The starting design is a 63-residue helical minibinder set against an Activator of Hsp90 ATPase-like protein from Actinomycetes, at a site made mostly of β-strands.

Target: MSSANDVPPVWKSAEVACGRADAFAFLTGHPTVWWPENHRLGQGREAVVFEPCVGGRWYERYRDGSERDWGRVLEWVPGHRLTLSWLIDGRFAPIDDDRLASRIRIVLSALGPGRSLASIGHVDLDRHGADAMAIRSHLEGPSPGDTLAGFARAVDDARTSDISDISDLSGRHPT

Starting binder: GEEFEEILKAIIGNPKFTEASEKLIKEIVKALLETDDEDEIEALESLLEEVIAIMEKGKEKKQ

Predicted complex (target, then binder):
Amino acid sequence: MSSANDVPPVWKSAEVACGRADAFAFLTGHPTVWWPENHRLGQGREAVVFEPCVGGRWYERYRDGSERDWGRVLEWVPGHRLTLSWLIDGRFAPIDDDRLASRIRIVLSALGPGRSLASIGHVDLDRHGADAMAIRSHLEGPSPGDTLAGFARAVDDARTSDISDISDLSGRHPT
Amino acid sequence: GEEFEEILKAIIGNPKFTEASEKLIKEIVKALLETDDEDEIEALESLLEEVIAIMEKGKEKKQ
Repeated sequence: MSSANDVPPVWKSAEVACGRADAFAFLTGHPTVWWPENHRLGQGREAVVFEPCVGGRWYERYRDGSERDWGRVLEWVPGHRLTLSWLIDGRFAPIDDDRLASRIRIVLSALGPGRSLASIGHVDLDRHGADAMAIRSHLEGPSPGDTLAGFARAVDDARTSDISDISDLSGRHPT
Repeated sequence: GEEFEEILKAIIGNPKFTEASEKLIKEIVKALLETDDEDEIEALESLLEEVIAIMEKGKEKKQ
């Protein structure tokens, strides 16, 4: 039986209908398209951004030009994987000490031509102390916490529905 | 030797091996997401790359 301080990681995976390199490029280059709308810290979110380097920011930007950092990029391996810190506490305030942050790991694995496995883990959750279980619940549930389902749907939407119309609009938006 | 490599190529080209390889990839990734040990992470990433490479060779043989 787990102790009160034993906070298990969140583990999720979803098959996506594109090759690993394309999946990584879409995941990291267009997070606004697939990151769940209800996973936000404020009102009026216009974009989600991964800065594509170790030490980069992971953040949301609002229509009024203000930004809120979610964390930092800890590992960035193009075409394969990334690791991010989660620097937000259970009351949605910034964490200043990186040692108190949990980590989110995303790995893309090839399953065949046009097929990949996307996997996400939220680990080190016990670093949040009393907030750990509340923070964990944001990623564990089927909704709003199932981030990879949103990613897989966004890949499907880009490939299967209104492909000609989506290309004519030039943007990559969910339907 | 060469005979062993031919046997491996026949095995990795089998659809059931492809299915088993995909299952193994999922287990490797789950372990990778759950460990903080840098040596284990490096070993798991190396194993993952090997399994993916073998699976990709199986697809080339089937073509």

On the binder's second helix, K30 lies against target W11, and L33 nestles among target W11, R105, V107, S119, I120 and G121. Binder L32 and T35 make backbone hydrogen bonds to target R105, which also forms a salt bridge with binder D36. From the third helix, E45 pairs with target R81. All structures and binding outcomes here are computed, and none has been measured.

## Design 1: L33→R, K59→N

In complex with the target, this variant is predicted to lose affinity. It has no reliable docked position. Binder K59 had no lasting contact, so the likelier cause is L33→R, which puts a long, charged side chain into a largely nonpolar site beside target R105.

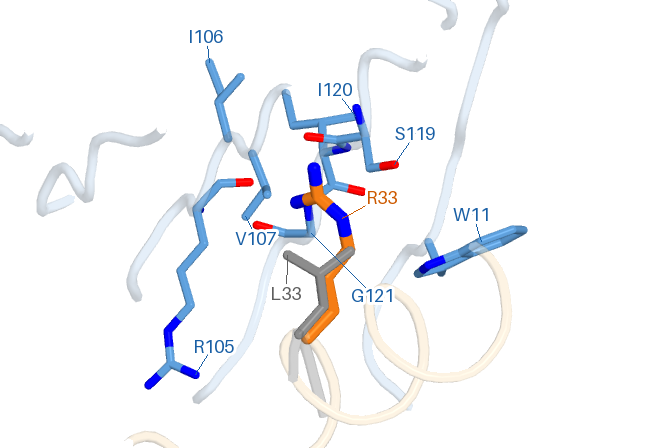
L33→R is overlaid on the earlier pose near target W11, R105 and V107, with the old side chain gray, the new one orange and target residues blue. Here and below, any dashes link polar atoms that lie close in one sampled model; the text goes by what most predictions agree on, which may be fewer bonds.

## Design 2: A20→L, E49→K

The prediction for this pair is a large gain in affinity. Binder position 20 stays off the interface, but K49 lies against target L111, where E49 made no steady contact. Lysine's longer hydrocarbon stem may suit that leucine, though neither mutation is tested alone. Binder E45 also gains hydrogen bonds to target H80 and S109. Both mutations are kept.

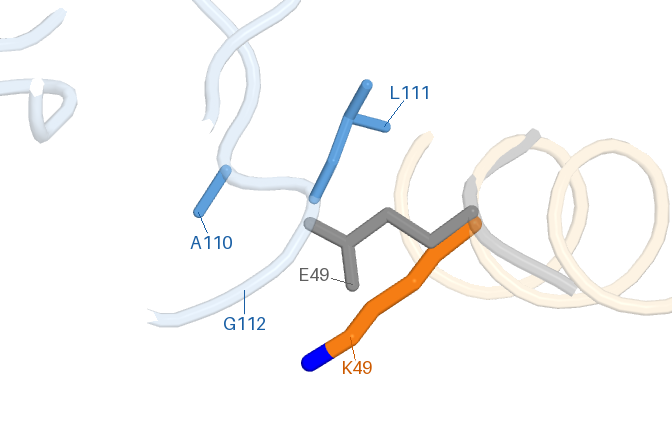
E49→K is shown near target A110 and L111, with the old binder overlaid on the new pose.

## Design 3: I52→F

For I52→F, the model expects binding to strengthen. The isoleucine touched only target L111, while the phenylalanine also reaches E15 and L117, so the broader ring probably covers more of this partly hydrophobic patch. Binder E34 gains a hydrogen bond to target W11, and binder E56 no longer sits close to the like charge of target E15. F52 is carried forward.

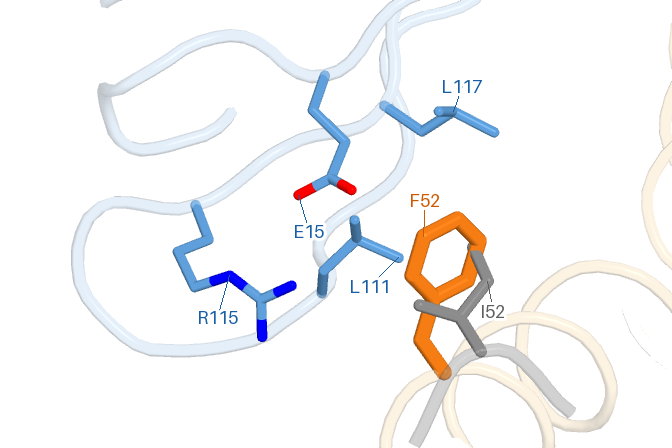
I52→F is shown among target E15, L111, R115 and L117.

## Design 4: L32→F, E34→Q

These mutations make the binder a far poorer predicted partner than the best design so far. F32 leans on target V107 and S109 but loses the backbone hydrogen bond to R105. Q34 still touches target W11, without the hydrogen bond. The bulky ring may shift the helix, but this pair cannot separate the two effects.

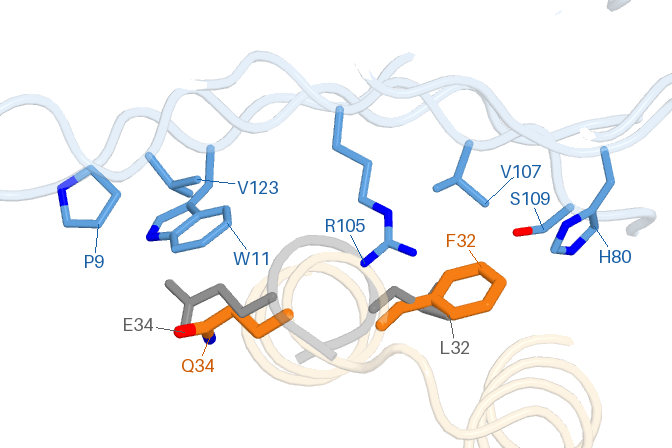
L32→F and E34→Q are shown near target W11, R105, V107 and S109.

## Design 5: E34→D, E45→R

This pair sharply weakens predicted binding. The complex no longer settles into a dependable arrangement. Binder E34 had bonded to target W11, and E45 to H80 and S109. Aspartate may be too short for the first role, and arginine brings positive charge toward target R20.

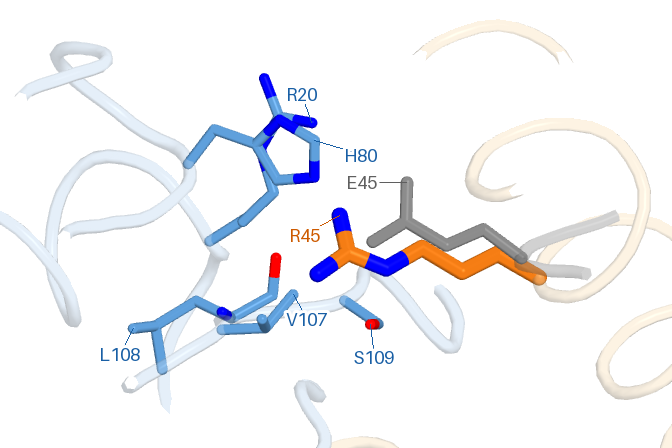
E45→R is overlaid on the earlier pose near target R20, H80 and S109.

## Design 6: V29→D, K30→L, E45→S, E56→Y

Against the target, this variant is computed to have much lower affinity. Its placement is uncertain. Previously, V29 rested on target S13, K30 on W11 and E45 on H80 and S109, while E56 grazed R115. Both contacting helices change at once, so no single mutation can be blamed.

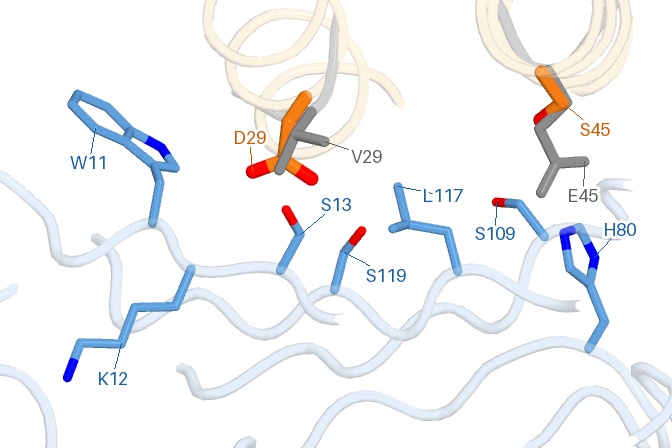
V29→D and E45→S are overlaid on the earlier pose near target S13, H80 and S109.

## Design 7: L32→F, E34→D, I41→V, L48→A

The predicted effect here is a steep drop in affinity. No convincing pose emerges. L32→F and E34→D each appeared in an earlier losing design. Valine shortens a side chain that only brushed target H80 and R81, and alanine removes most of the one that covered target L117.

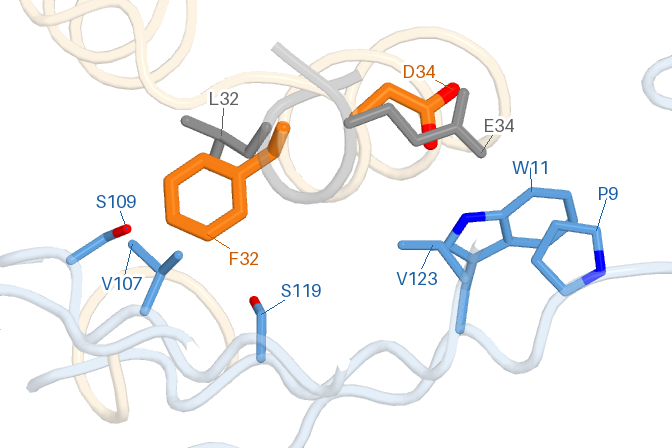
L32→F and E34→D are overlaid on the earlier pose near target W11, V107 and S109.

## Design 8: F17→D, E34→Q, I41→F, A43→E

With these four mutations, the model expects tighter binding. Binder positions 17 and 43 make no steady contact before or after. F41 lies against target H80 and R81, which isoleucine hardly reached, and an aromatic ring suits their flat side chains. Binder E45 trades its hydrogen bonds to target H80 and S109 for a salt bridge with R20 and a bond to the A110 backbone.

Q34 touches target W11 without a hydrogen bond, as in design 4, which points to L32→F as the trouble there. No one mutation can claim this gain, and all four are kept.

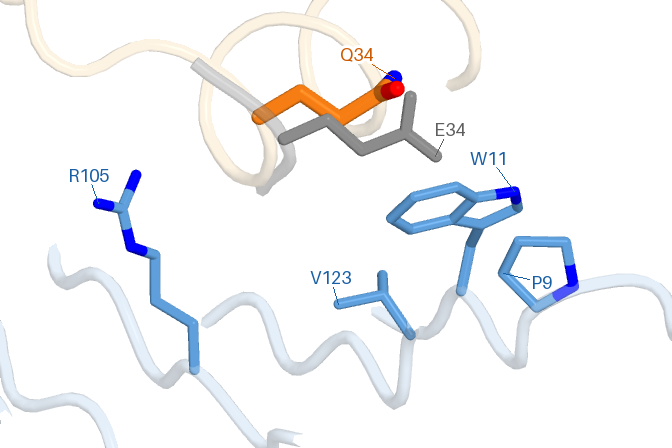
E34→Q is shown near target P9, W11, R105 and V123.

## Design 9: E45→D, L48→I

These conservative mutations leave the binder with much worse predicted binding. D45 keeps the salt bridge to target R20 and bonds to S109, but loses A110. I48 still touches target L117. On the second helix, L32 loses its bond to target R105 and L33 leaves W11, suggesting that a shorter acid or a differently branched side chain shifts the whole binder.

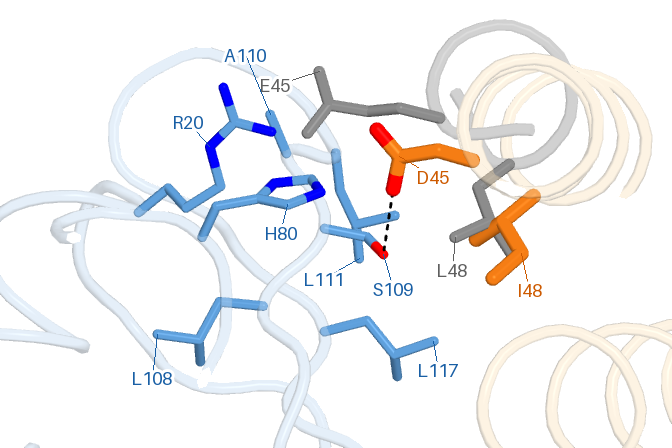
E45→D and L48→I are shown near target R20, S109, A110 and L117.

## Design 10: V29→F, F41→Y, E45→D, L48→A

This set greatly weakens modelled binding. The docking is too uncertain to assign new contacts. It enlarges the residues facing target S13 and the H80–R81 pair, and shortens those reaching R20 and L117. As in design 9, both 45 and 48 change, so their effects remain entangled.

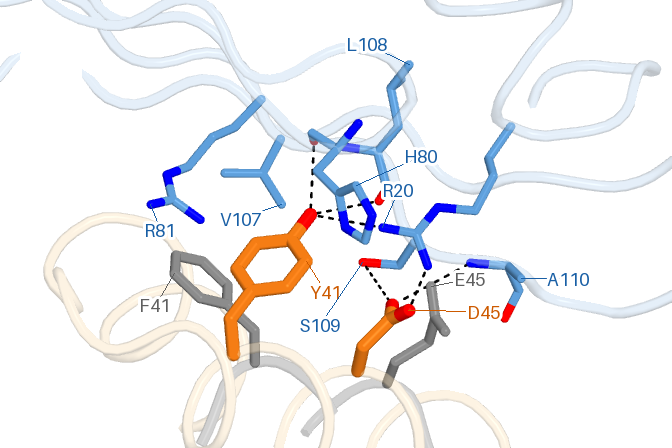
F41→Y and E45→D are shown near target R20, H80, R81 and A110.

## Design 11: E56→D

For the complex, this mutation is predicted to be about neutral. Either acid forms a salt bridge with target R115, so charge seems to matter more than length here. The best design so far keeps E56.

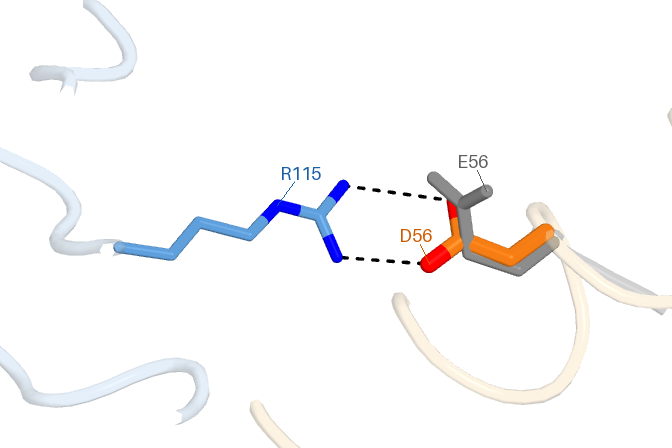
E56→D is shown beside target R115.

## Design 12: L33→A

The computed result for L33→A is reduced affinity. Alanine retains only target W11, giving up R105, V107, S119, I120 and G121, and binder V29 comes off target S13. This single mutation is the clearest evidence that leucine contributes by filling the site.

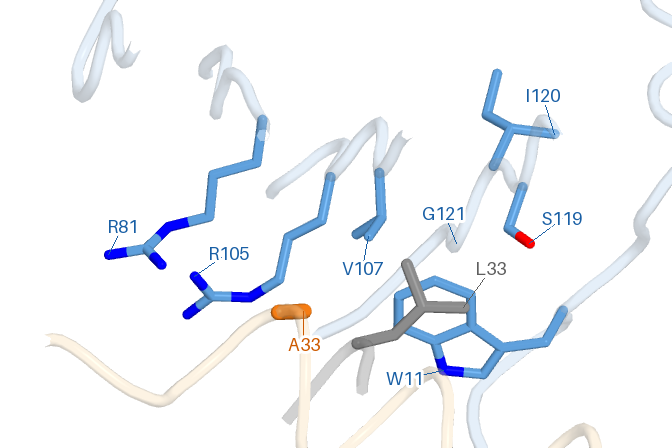
L33→A is shown among target W11, R105, V107, S119, I120 and G121.

## Design 13: L32→D, D36→T

For this pair, the model expects binding to hold roughly steady. T36 gives up the salt bridge to target R105, but also ends a likely repulsion from target E75. D32 bonds to target S109, while binder L33 takes over the backbone hydrogen bond to R105. These exchanges may cancel, and neither mutation is kept.

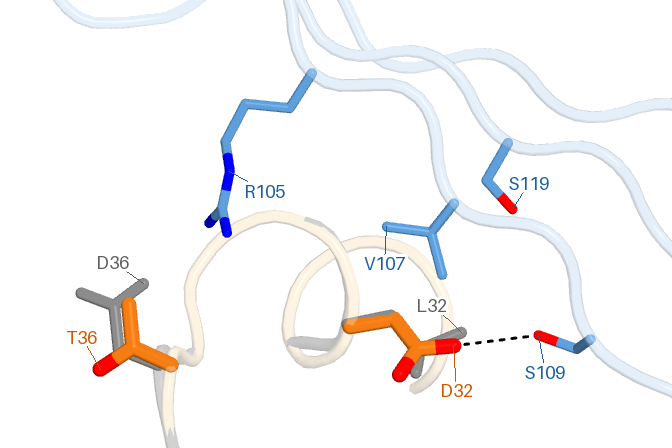
L32→D and D36→T are shown near target R105, V107 and S109.

## Design 14: D36→E, E45→Y

Together these make the binder attach far less well in the prediction. It finds no trustworthy pose. E36 preserves the charge that faced target R105 and E75, whereas Y45 cannot replace the salt bridge to target R20, making tyrosine the stronger suspect.

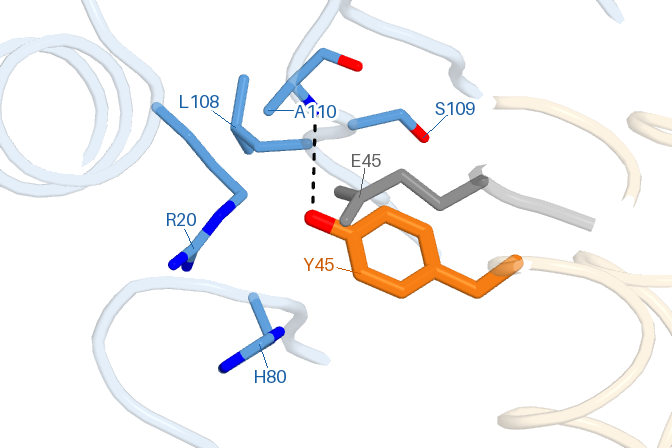
E45→Y is shown near target R20, H80, S109 and A110.

## Design 15: K30→D, L32→K

This pair severely weakens predicted binding. K30 lay against target W11, but D30 only skims it and P9, and binder Q34 loses W11 too. K32 touches target V107 and bonds to S109, with L33 again supplying the backbone bond to R105. Design 13 tolerated a similar exchange, so the thinner cover on W11 may be the cost, although lysine's positive charge near R105 could contribute.

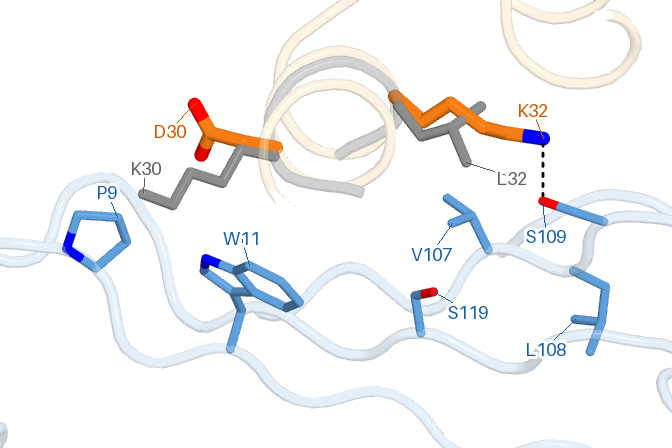
K30→D and L32→K are shown near target P9, W11, V107 and S109.

## Design 16: K30→S, L32→A, E45→K, F52→Y

With the target, this variant is predicted to lose much of its affinity. Its position cannot be fixed reliably. Serine shortens the side chain on target W11, alanine trims the residue whose backbone held R105, and tyrosine adds a hydroxyl near E15 and L111. K45 reverses the charge facing target R20, a plausible cause that is not isolated here.

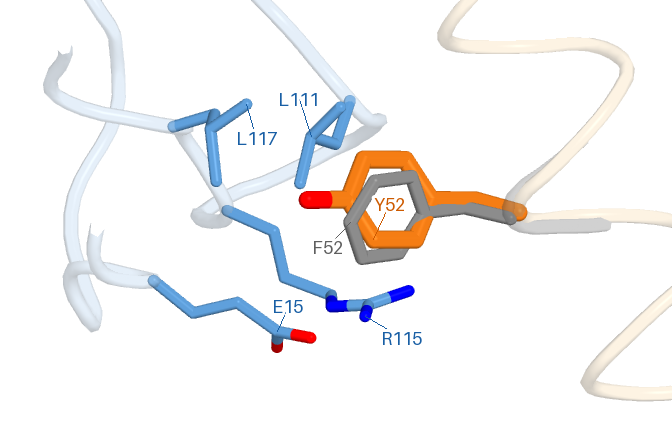
F52→Y is overlaid on the earlier pose near target E15, L111 and L117.

## What the target wants

The best overall is design 8, which has a confidently modelled interface and is predicted to bind far better than the start. It carries F17→D, A20→L, E34→Q, I41→F, A43→E, E49→K and I52→F.

Final binder: GEEFEEILKAIIGNPKDTELSEKLIKEIVKALLQTDDEDEFEELESLLKEVFAIMEKGKEKKQ

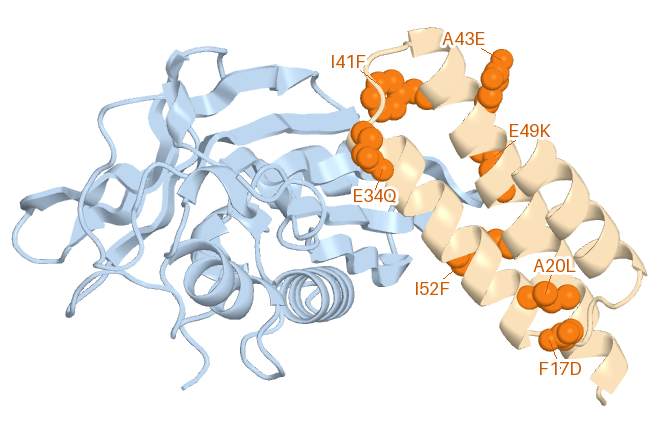
The final complex shows the target in pale blue and the binder in pale orange, with side chains that differ from the start as orange spheres.

On the binder's second helix, the predictions favor leucine at 33 to fill the site between target W11, V107 and R105, flanked by long side chains at 30 and 34 that cover W11. Backbone hydrogen bonds hold target R105, while its salt bridge to binder D36 appears replaceable.

On the third helix, they favor phenylalanine at 52 against target L111 and E15, and glutamate at 45 reaching R20 and A110. Binder F41 on H80 and R81, L48 on L117 and K49 on L111 complete that face, though none is tested alone. Binder E38 pairs with target R81, and either acid at 56 serves R115.

The predictions argue against alanine or arginine at 33, phenylalanine at 32, shortening 30 or 48, and replacing E45. Every design that changes E45 fares far worse, although always with other mutations alongside.